Researcher: The target is cytochrome B5 from Corynebacterium: MPPNPNVGDATKLERTFTQEELSIIEDRTFTMEEVAEHNGADGKDAYVVVNDVVYDVSNIPSWVRGMHHGVKAGTDATDQFVNSTHDSKTLEKLTVVGGVEP

The starting nanobody, numbered sequentially like the target, is: EVQLVESGGGLVQPGGSLRLSCAASGFTSNSYTTAWFRQAPGKEREGVSGIRSSSGSTYYADSVKGRFTISSDNAKNTVYLQMNSLRPEDTAVYYCARVRVFALKTLDDSQYLYWGKGTLVTVSS

In silico complex, binder last:
Amino acid sequence: MPPNPNVGDATKLERTFTQEELSIIEDRTFTMEEVAEHNGADGKDAYVVVNDVVYDVSNIPSWVRGMHHGVKAGTDATDQFVNSTHDSKTLEKLTVVGGVEP
Amino acid sequence: EVQLVESGGGLVQPGGSLRLSCAASGFTSNSYTTAWFRQAPGKEREGVSGIRSSSGSTYYADSVKGRFTISSDNAKNTVYLQMNSLRPEDTAVYYCARVRVFALKTLDDSQYLYWGKGTLVTVSS
């Protein structure tokens, strides 16, 4: 048995959004090239993508540190999140800044 | 100017079939979930079925599994709900709803941003 049931559980991607968050996602679409510009370098914001939602993680380094395999700002972290010990409540605490076209 | 337009509702006898359509226009994203909800008089609105555009993944309420089939025709921007073996308790106004995000529970009406006006289905002998 795995030591933490959250590890490898893709159902934890199924979080609940507020209507405000849904509107933000609808109003702003990023390309992955645009997301990559928010890489935390040189005073830039730090964004990550989980399940096509863009999150601002600039002030939450412990969340990123809790995901294995070196999650970097400016990347899609969906697989890293699924393989982490985090659950959907972790995503619900993050600031939503938009969506990504797959 | 986004729009969802339901059609295909009507009066049908128990055991009969109907096919509902949800035609979408004005949407610019390719990443969406479309779902059907229904509301009978005096009851709360409930989720029926949903489909994710990118993967084709489908979801059904327990009460309709095996009787209803959701499908999409992305070239026509239309989602269908094939309703077979209809029962009087399926009588309701059926709404289609859409949201761009795939990271949510598909049968929770609070997770949808766009709604059609609905189409009435009456199942009666």

Modeller: All structures and binding effects here are predicted by computation, not measured in a laboratory.

Researcher: What do R100F and Y112T do together in CDR3?

Modeller: The variant ranks far worse, with no reliable pose. In the starting design, Arg100 hydrogen-bonds to the target's Thr29 and Ile25 backbone, which phenylalanine's side chain cannot do. Tyr112 binds target Gln19 through its backbone. Neither mutation can be blamed individually.

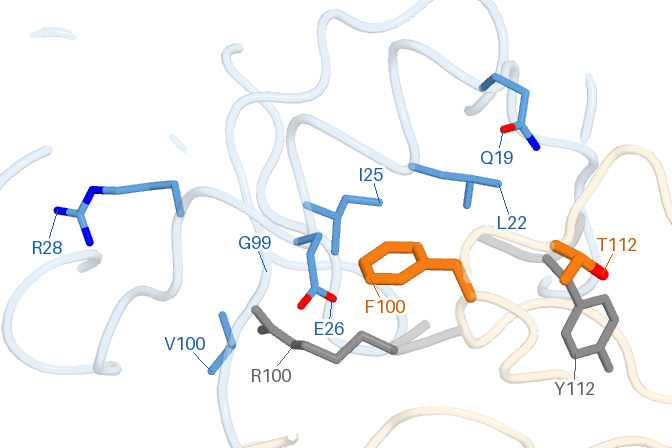
R100F and Y112T overlaid on the earlier pose near Gln19, Ile25 and Glu26, with old side chains gray, new ones orange and target residues blue. In every panel, a dashed line is a polar contact in that particular model; the text counts only contacts that most of the models share.

Researcher: What about R52K in CDR2 with Q111G in CDR3?

Modeller: This is expected to be a much weaker binder, and its placement is uncertain. Arg52 has no stable contact, but Gln111 rests against target Thr16 and Phe17 and hydrogen-bonds to the Phe17 backbone. Glycine's lack of a side chain may be the cost.

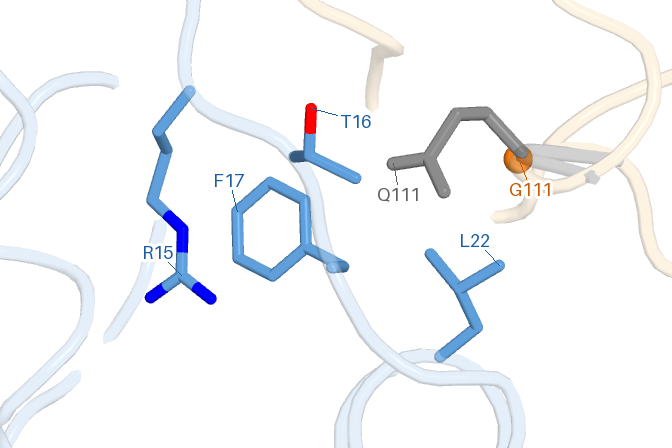
Q111G overlaid on the earlier pose beside Thr16 and Phe17.

Researcher: And R100Q alone?

Modeller: It ranks worse. The shorter, neutral glutamine gives up arginine's hydrogen bonds and only grazes target Glu26. In CDR1, Asn30 and Ser31 also lose contact with target Glu101 and Pro102.

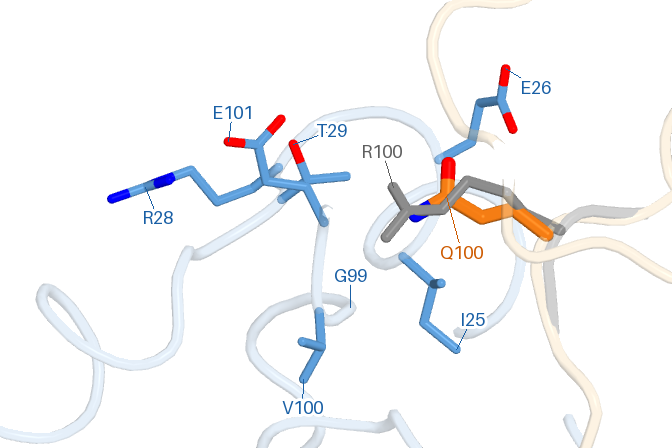
R100Q near Ile25, Glu26 and Thr29.

Researcher: How does S29A in CDR1 fare with R100L and Y114S?

Modeller: It is strongly inferior by the score, with no trustworthy pose. Ser29 hydrogen-bonds to target Glu101 and Tyr114 to Glu26, so together with Arg100, this variant plausibly disturbs several polar anchors at once.

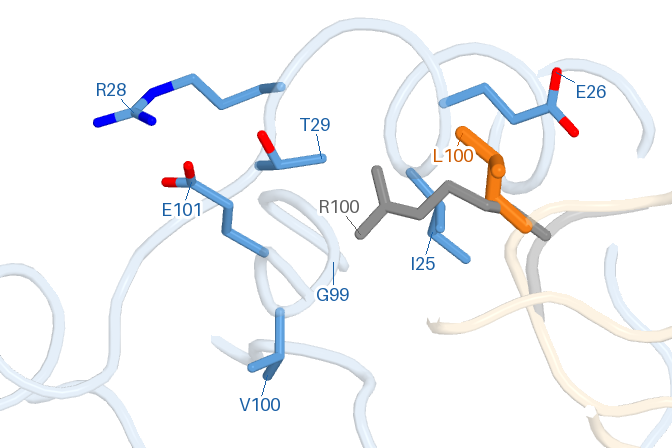
R100L near Ile25, Thr29 and Glu101.

Researcher: What happens with L104I in CDR3?

Modeller: The modelled interface improves, and this becomes the current lead. Leucine only brushes target Glu14 and Arg15, whereas isoleucine packs against Phe17. Its branch near the backbone may fit that aromatic surface better. The binder's Arg52 also gains a salt bridge to Glu14.

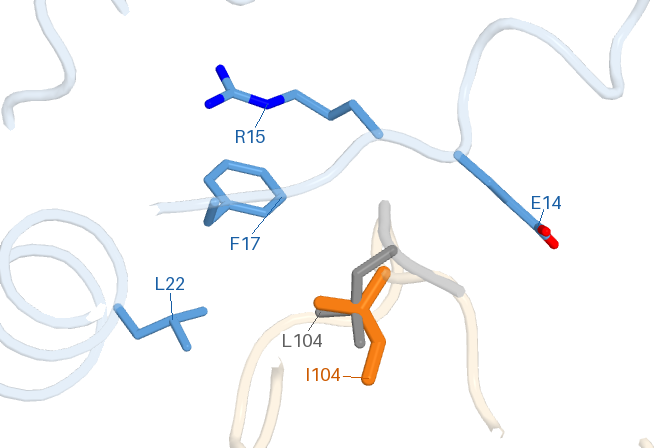
L104I near Glu14, Arg15 and Phe17.

Researcher: Suppose we add Y59Q in CDR2 and L113P in CDR3?

Modeller: The pair is computed to be highly unfavorable. Tyr59 has little contact with target Glu14, but Leu113 lies against Leu22 and Glu26 on a target helix. Neither replacement keeps a stable contact, and the binder's Ser29 and Tyr112 lose hydrogen bonds. Proline may distort the loop.

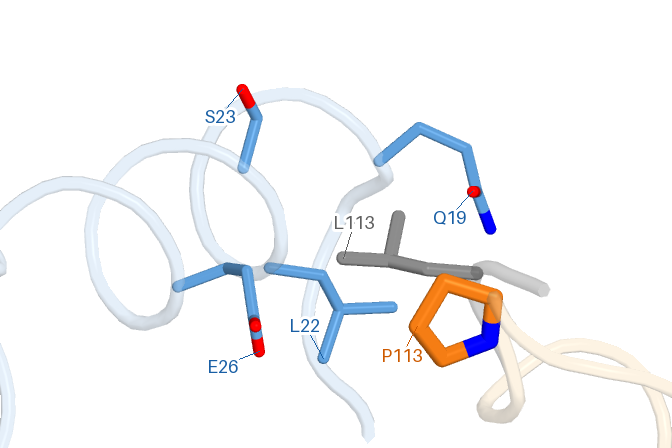
L113P near Gln19, Leu22 and Glu26.

Researcher: What about Y59S, V101H and Q111R?

Modeller: They rank far worse than the current lead, leaving the pose unresolved. Val101 occupies a hydrophobic patch of target Phe17, Leu22 and Ile25, probably a poor home for polar histidine. Gln111's contacts are also at stake, so the cause is ambiguous.

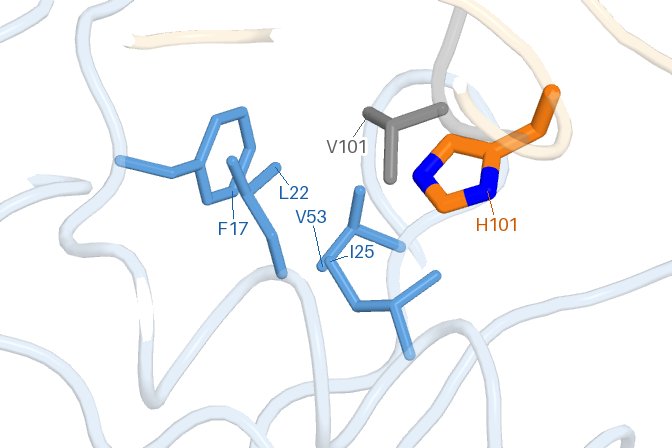
V101H overlaid on the earlier pose by Phe17, Leu22 and Ile25.

Researcher: And Q111R with K105L in CDR3?

Modeller: The prediction is a much weaker binder with no dependable pose. Lys105 only skims target Glu14, Arg15 and Thr16. Arginine may be too long for Gln111's place against Phe17, though either mutation could be responsible.

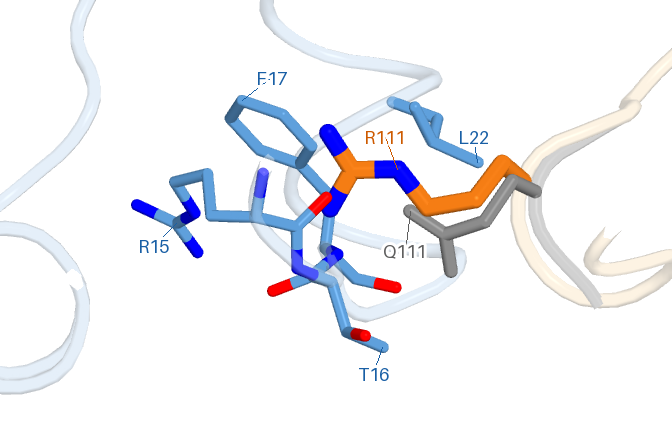
Q111R overlaid on the earlier pose near Arg15, Thr16 and Phe17.

Researcher: What does Y112M do?

Modeller: The modelled interface deteriorates. The backbone hydrogen bond to target Gln19 disappears, leaving faint contact with Gln19 and Leu22. Lys105 gains packing with target Glu14, but Ala103 and Ile104 lose theirs with Asn51 and Phe17. The tyrosine ring may support CDR3's shape.

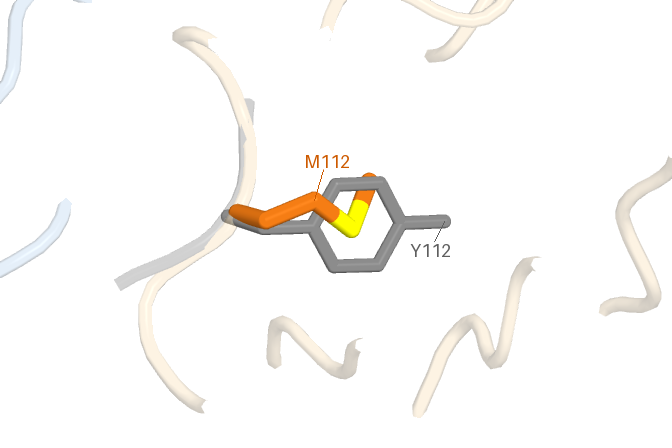
Y112M, with no target residue close enough to be drawn.

Researcher: How do R52K and R100Q behave together?

Modeller: This variant is superior by the score and becomes the current lead. Lys52 preserves the salt bridge to target Glu14, which Tyr59 and Lys105 now engage too. Arg100's contacts with target Ile25, Thr29 and Glu101 give way to Gln100 packing against Glu26 and bonding to it through the backbone. The binder's Ser29, Ser31 and Val101 lose contacts with Glu101, Pro102 and Phe17, respectively. Since R100Q alone ranks worse in the starting design, its effect seems to depend on the surrounding sequence.

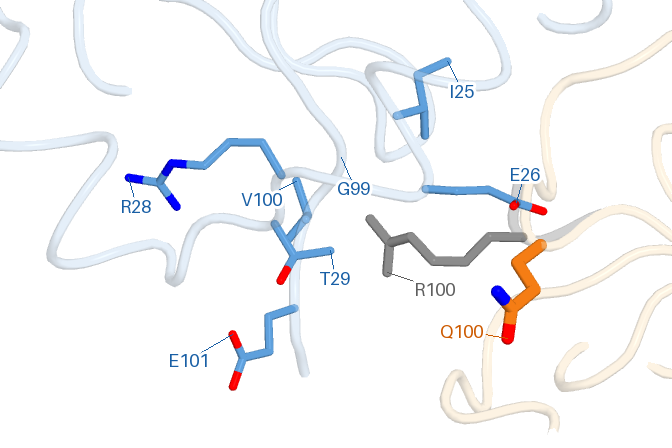
R100Q near Ile25, Glu26, Thr29 and Glu101.

Researcher: What about V99P in CDR3?

Modeller: It ranks far worse, and no convincing pose emerges. Val99's marginal contacts with target Leu22 and Glu26 hardly explain that. Proline may restrict the backbone that positions Gln100 and Val101.

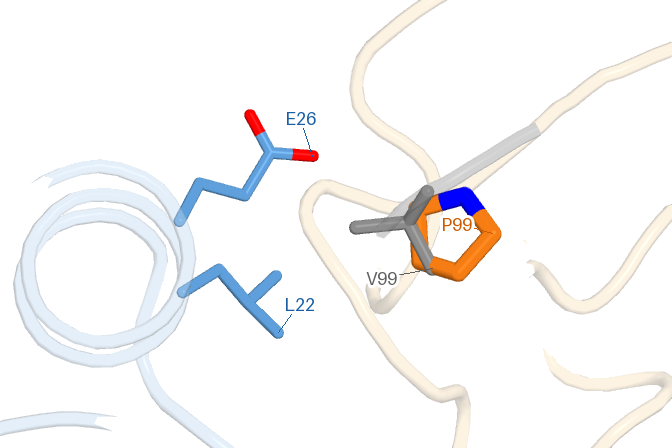
V99P overlaid on the earlier pose near Leu22 and Glu26.

Researcher: And Y59S with T106Y in CDR3?

Modeller: They are computed to be unfavorable. Serine, presumably too short, loses Tyr59's hydrogen bond and packing with target Glu14. Tyr106 makes only glancing contact there, as threonine does, and Lys105 loses its backbone bond to target Arg15.

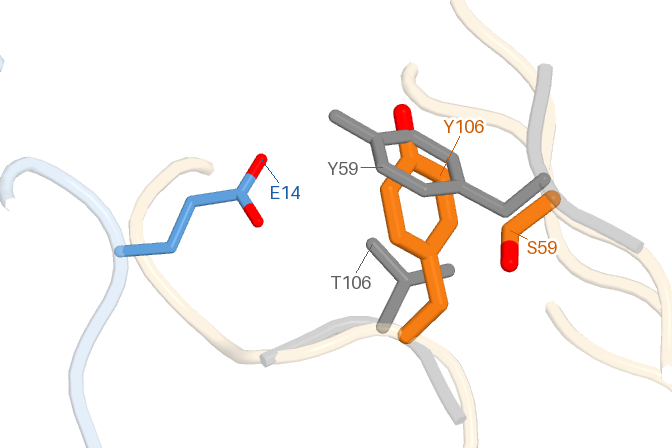
Y59S and T106Y near Glu14.

Researcher: How do V99I and V101M compare?

Modeller: They rank about level with the current lead, which stays. Ile99 merely grazes target Leu22. The longer Met101 adds Phe17 to valine's contacts with Leu22 and Ile25, and Thr106 gains a hydrogen bond to target Glu14. However, Gln100 and Tyr114 lose contacts with Glu26, perhaps cancelling those gains.

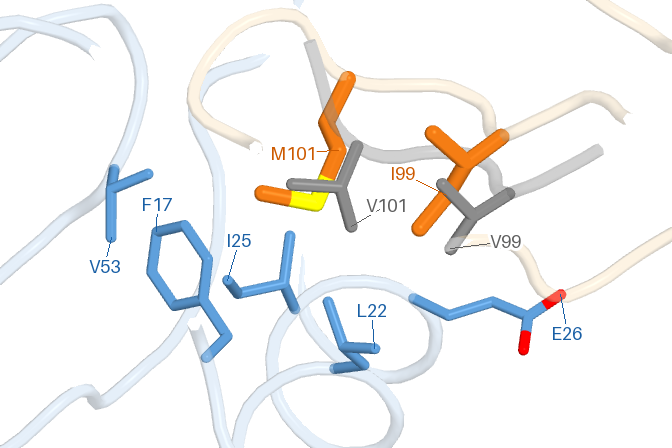
V99I and V101M near Phe17, Leu22, Ile25 and Glu26.

Researcher: What does S54V do in CDR2?

Modeller: It is computed to be essentially neutral and is not kept. Neither serine nor valine makes lasting contact with the target.

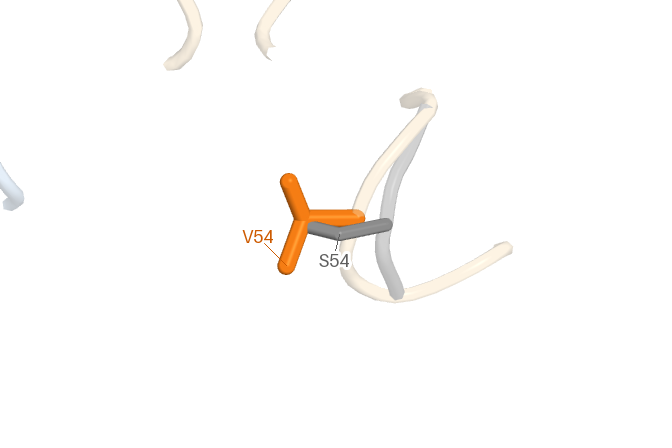
S54V, with no target residue close enough to be drawn.

Researcher: And K105L alone?

Modeller: It is expected to be a far weaker binder, without a credible pose. Lys105 lies along target Glu14 and Arg15, forming a backbone-to-backbone hydrogen bond with Arg15. Leucine could in principle keep that bond, so lysine's reach or its positive charge near Glu14 probably matters.

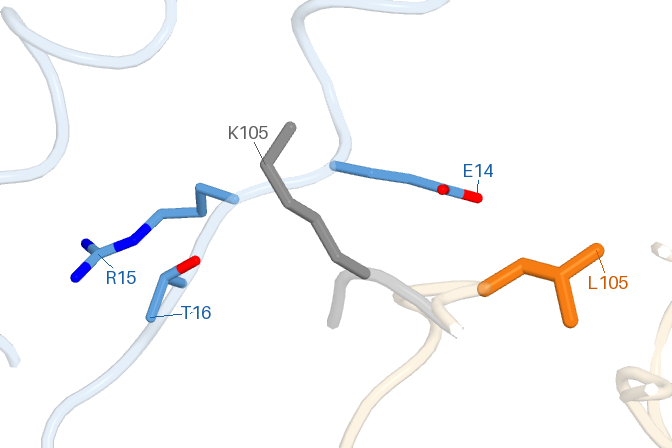
K105L overlaid on the earlier pose near Glu14, Arg15 and Thr16.

Researcher: What about S54V with F102A and D108V in CDR3?

Modeller: This ranks better and becomes the current lead. Ala102 gives up phenylalanine's packing against target Asn51, Val54 still has no stable contact, and Val108 just brushes Thr16, as aspartate does. Lys105 gains packing with Thr16. These contacts explain little. Since S54V alone is neutral, the CDR3 mutations may help the loop settle, but their contributions cannot be separated.

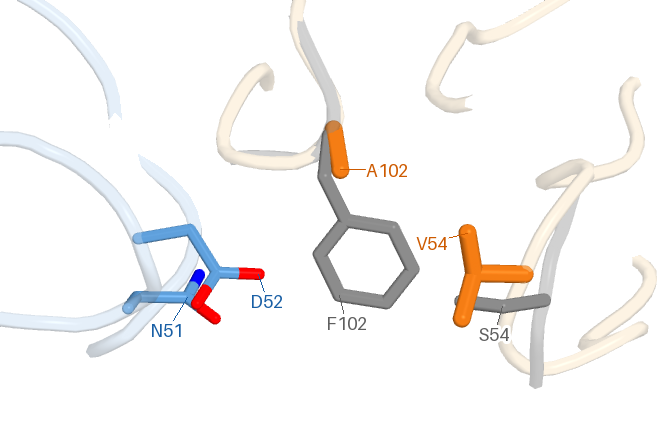
F102A and S54V, shown with target Asn51 and Asp52.

Researcher: Which design is best overall?

Modeller: That one, carrying R52K, S54V, R100Q, F102A, L104I and D108V. It ranks far better than the start and has a confidently predicted interface.

Its sequence is: EVQLVESGGGLVQPGGSLRLSCAASGFTSNSYTTAWFRQAPGKEREGVSGIKSVSGSTYYADSVKGRFTISSDNAKNTVYLQMNSLRPEDTAVYYCARVQVAAIKTLVDSQYLYWGKGTLVTVSS

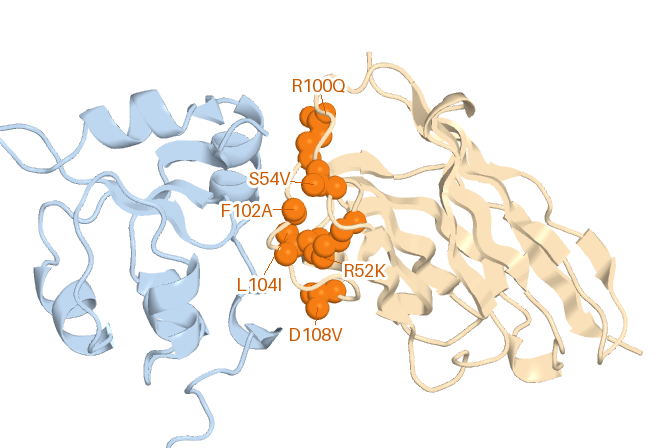
The final complex, with the target pale blue, the binder pale orange and side chains that differ from the start as orange spheres.

Researcher: What does this target want from a binder?

Modeller: The predictions favor hydrophobic side chains against the target's Phe17, Leu22 and Ile25, supplied by the binder's Val99, Val101, Ala103, Ile104 and Leu113. Around target Glu14, they favor positive charge and a long hydrogen-bond donor, from Lys52, Lys105 and Tyr59. Gln100 and Tyr114 engage target Glu26, while Gln111 bonds to the Phe17 backbone. Backbone hydrogen bonds from Ala103 and Lys105 to target Arg15, and from Ser110 to Gln19, appear to hold CDR3 in place.

The predictions argue against proline at binder position 99, leucine at 105 and methionine at 112. With less certainty, since these mutations appear only in combinations, they also disfavor proline at 113, histidine at 101, hydrophobic residues at 100, and replacing Tyr59 or Gln111.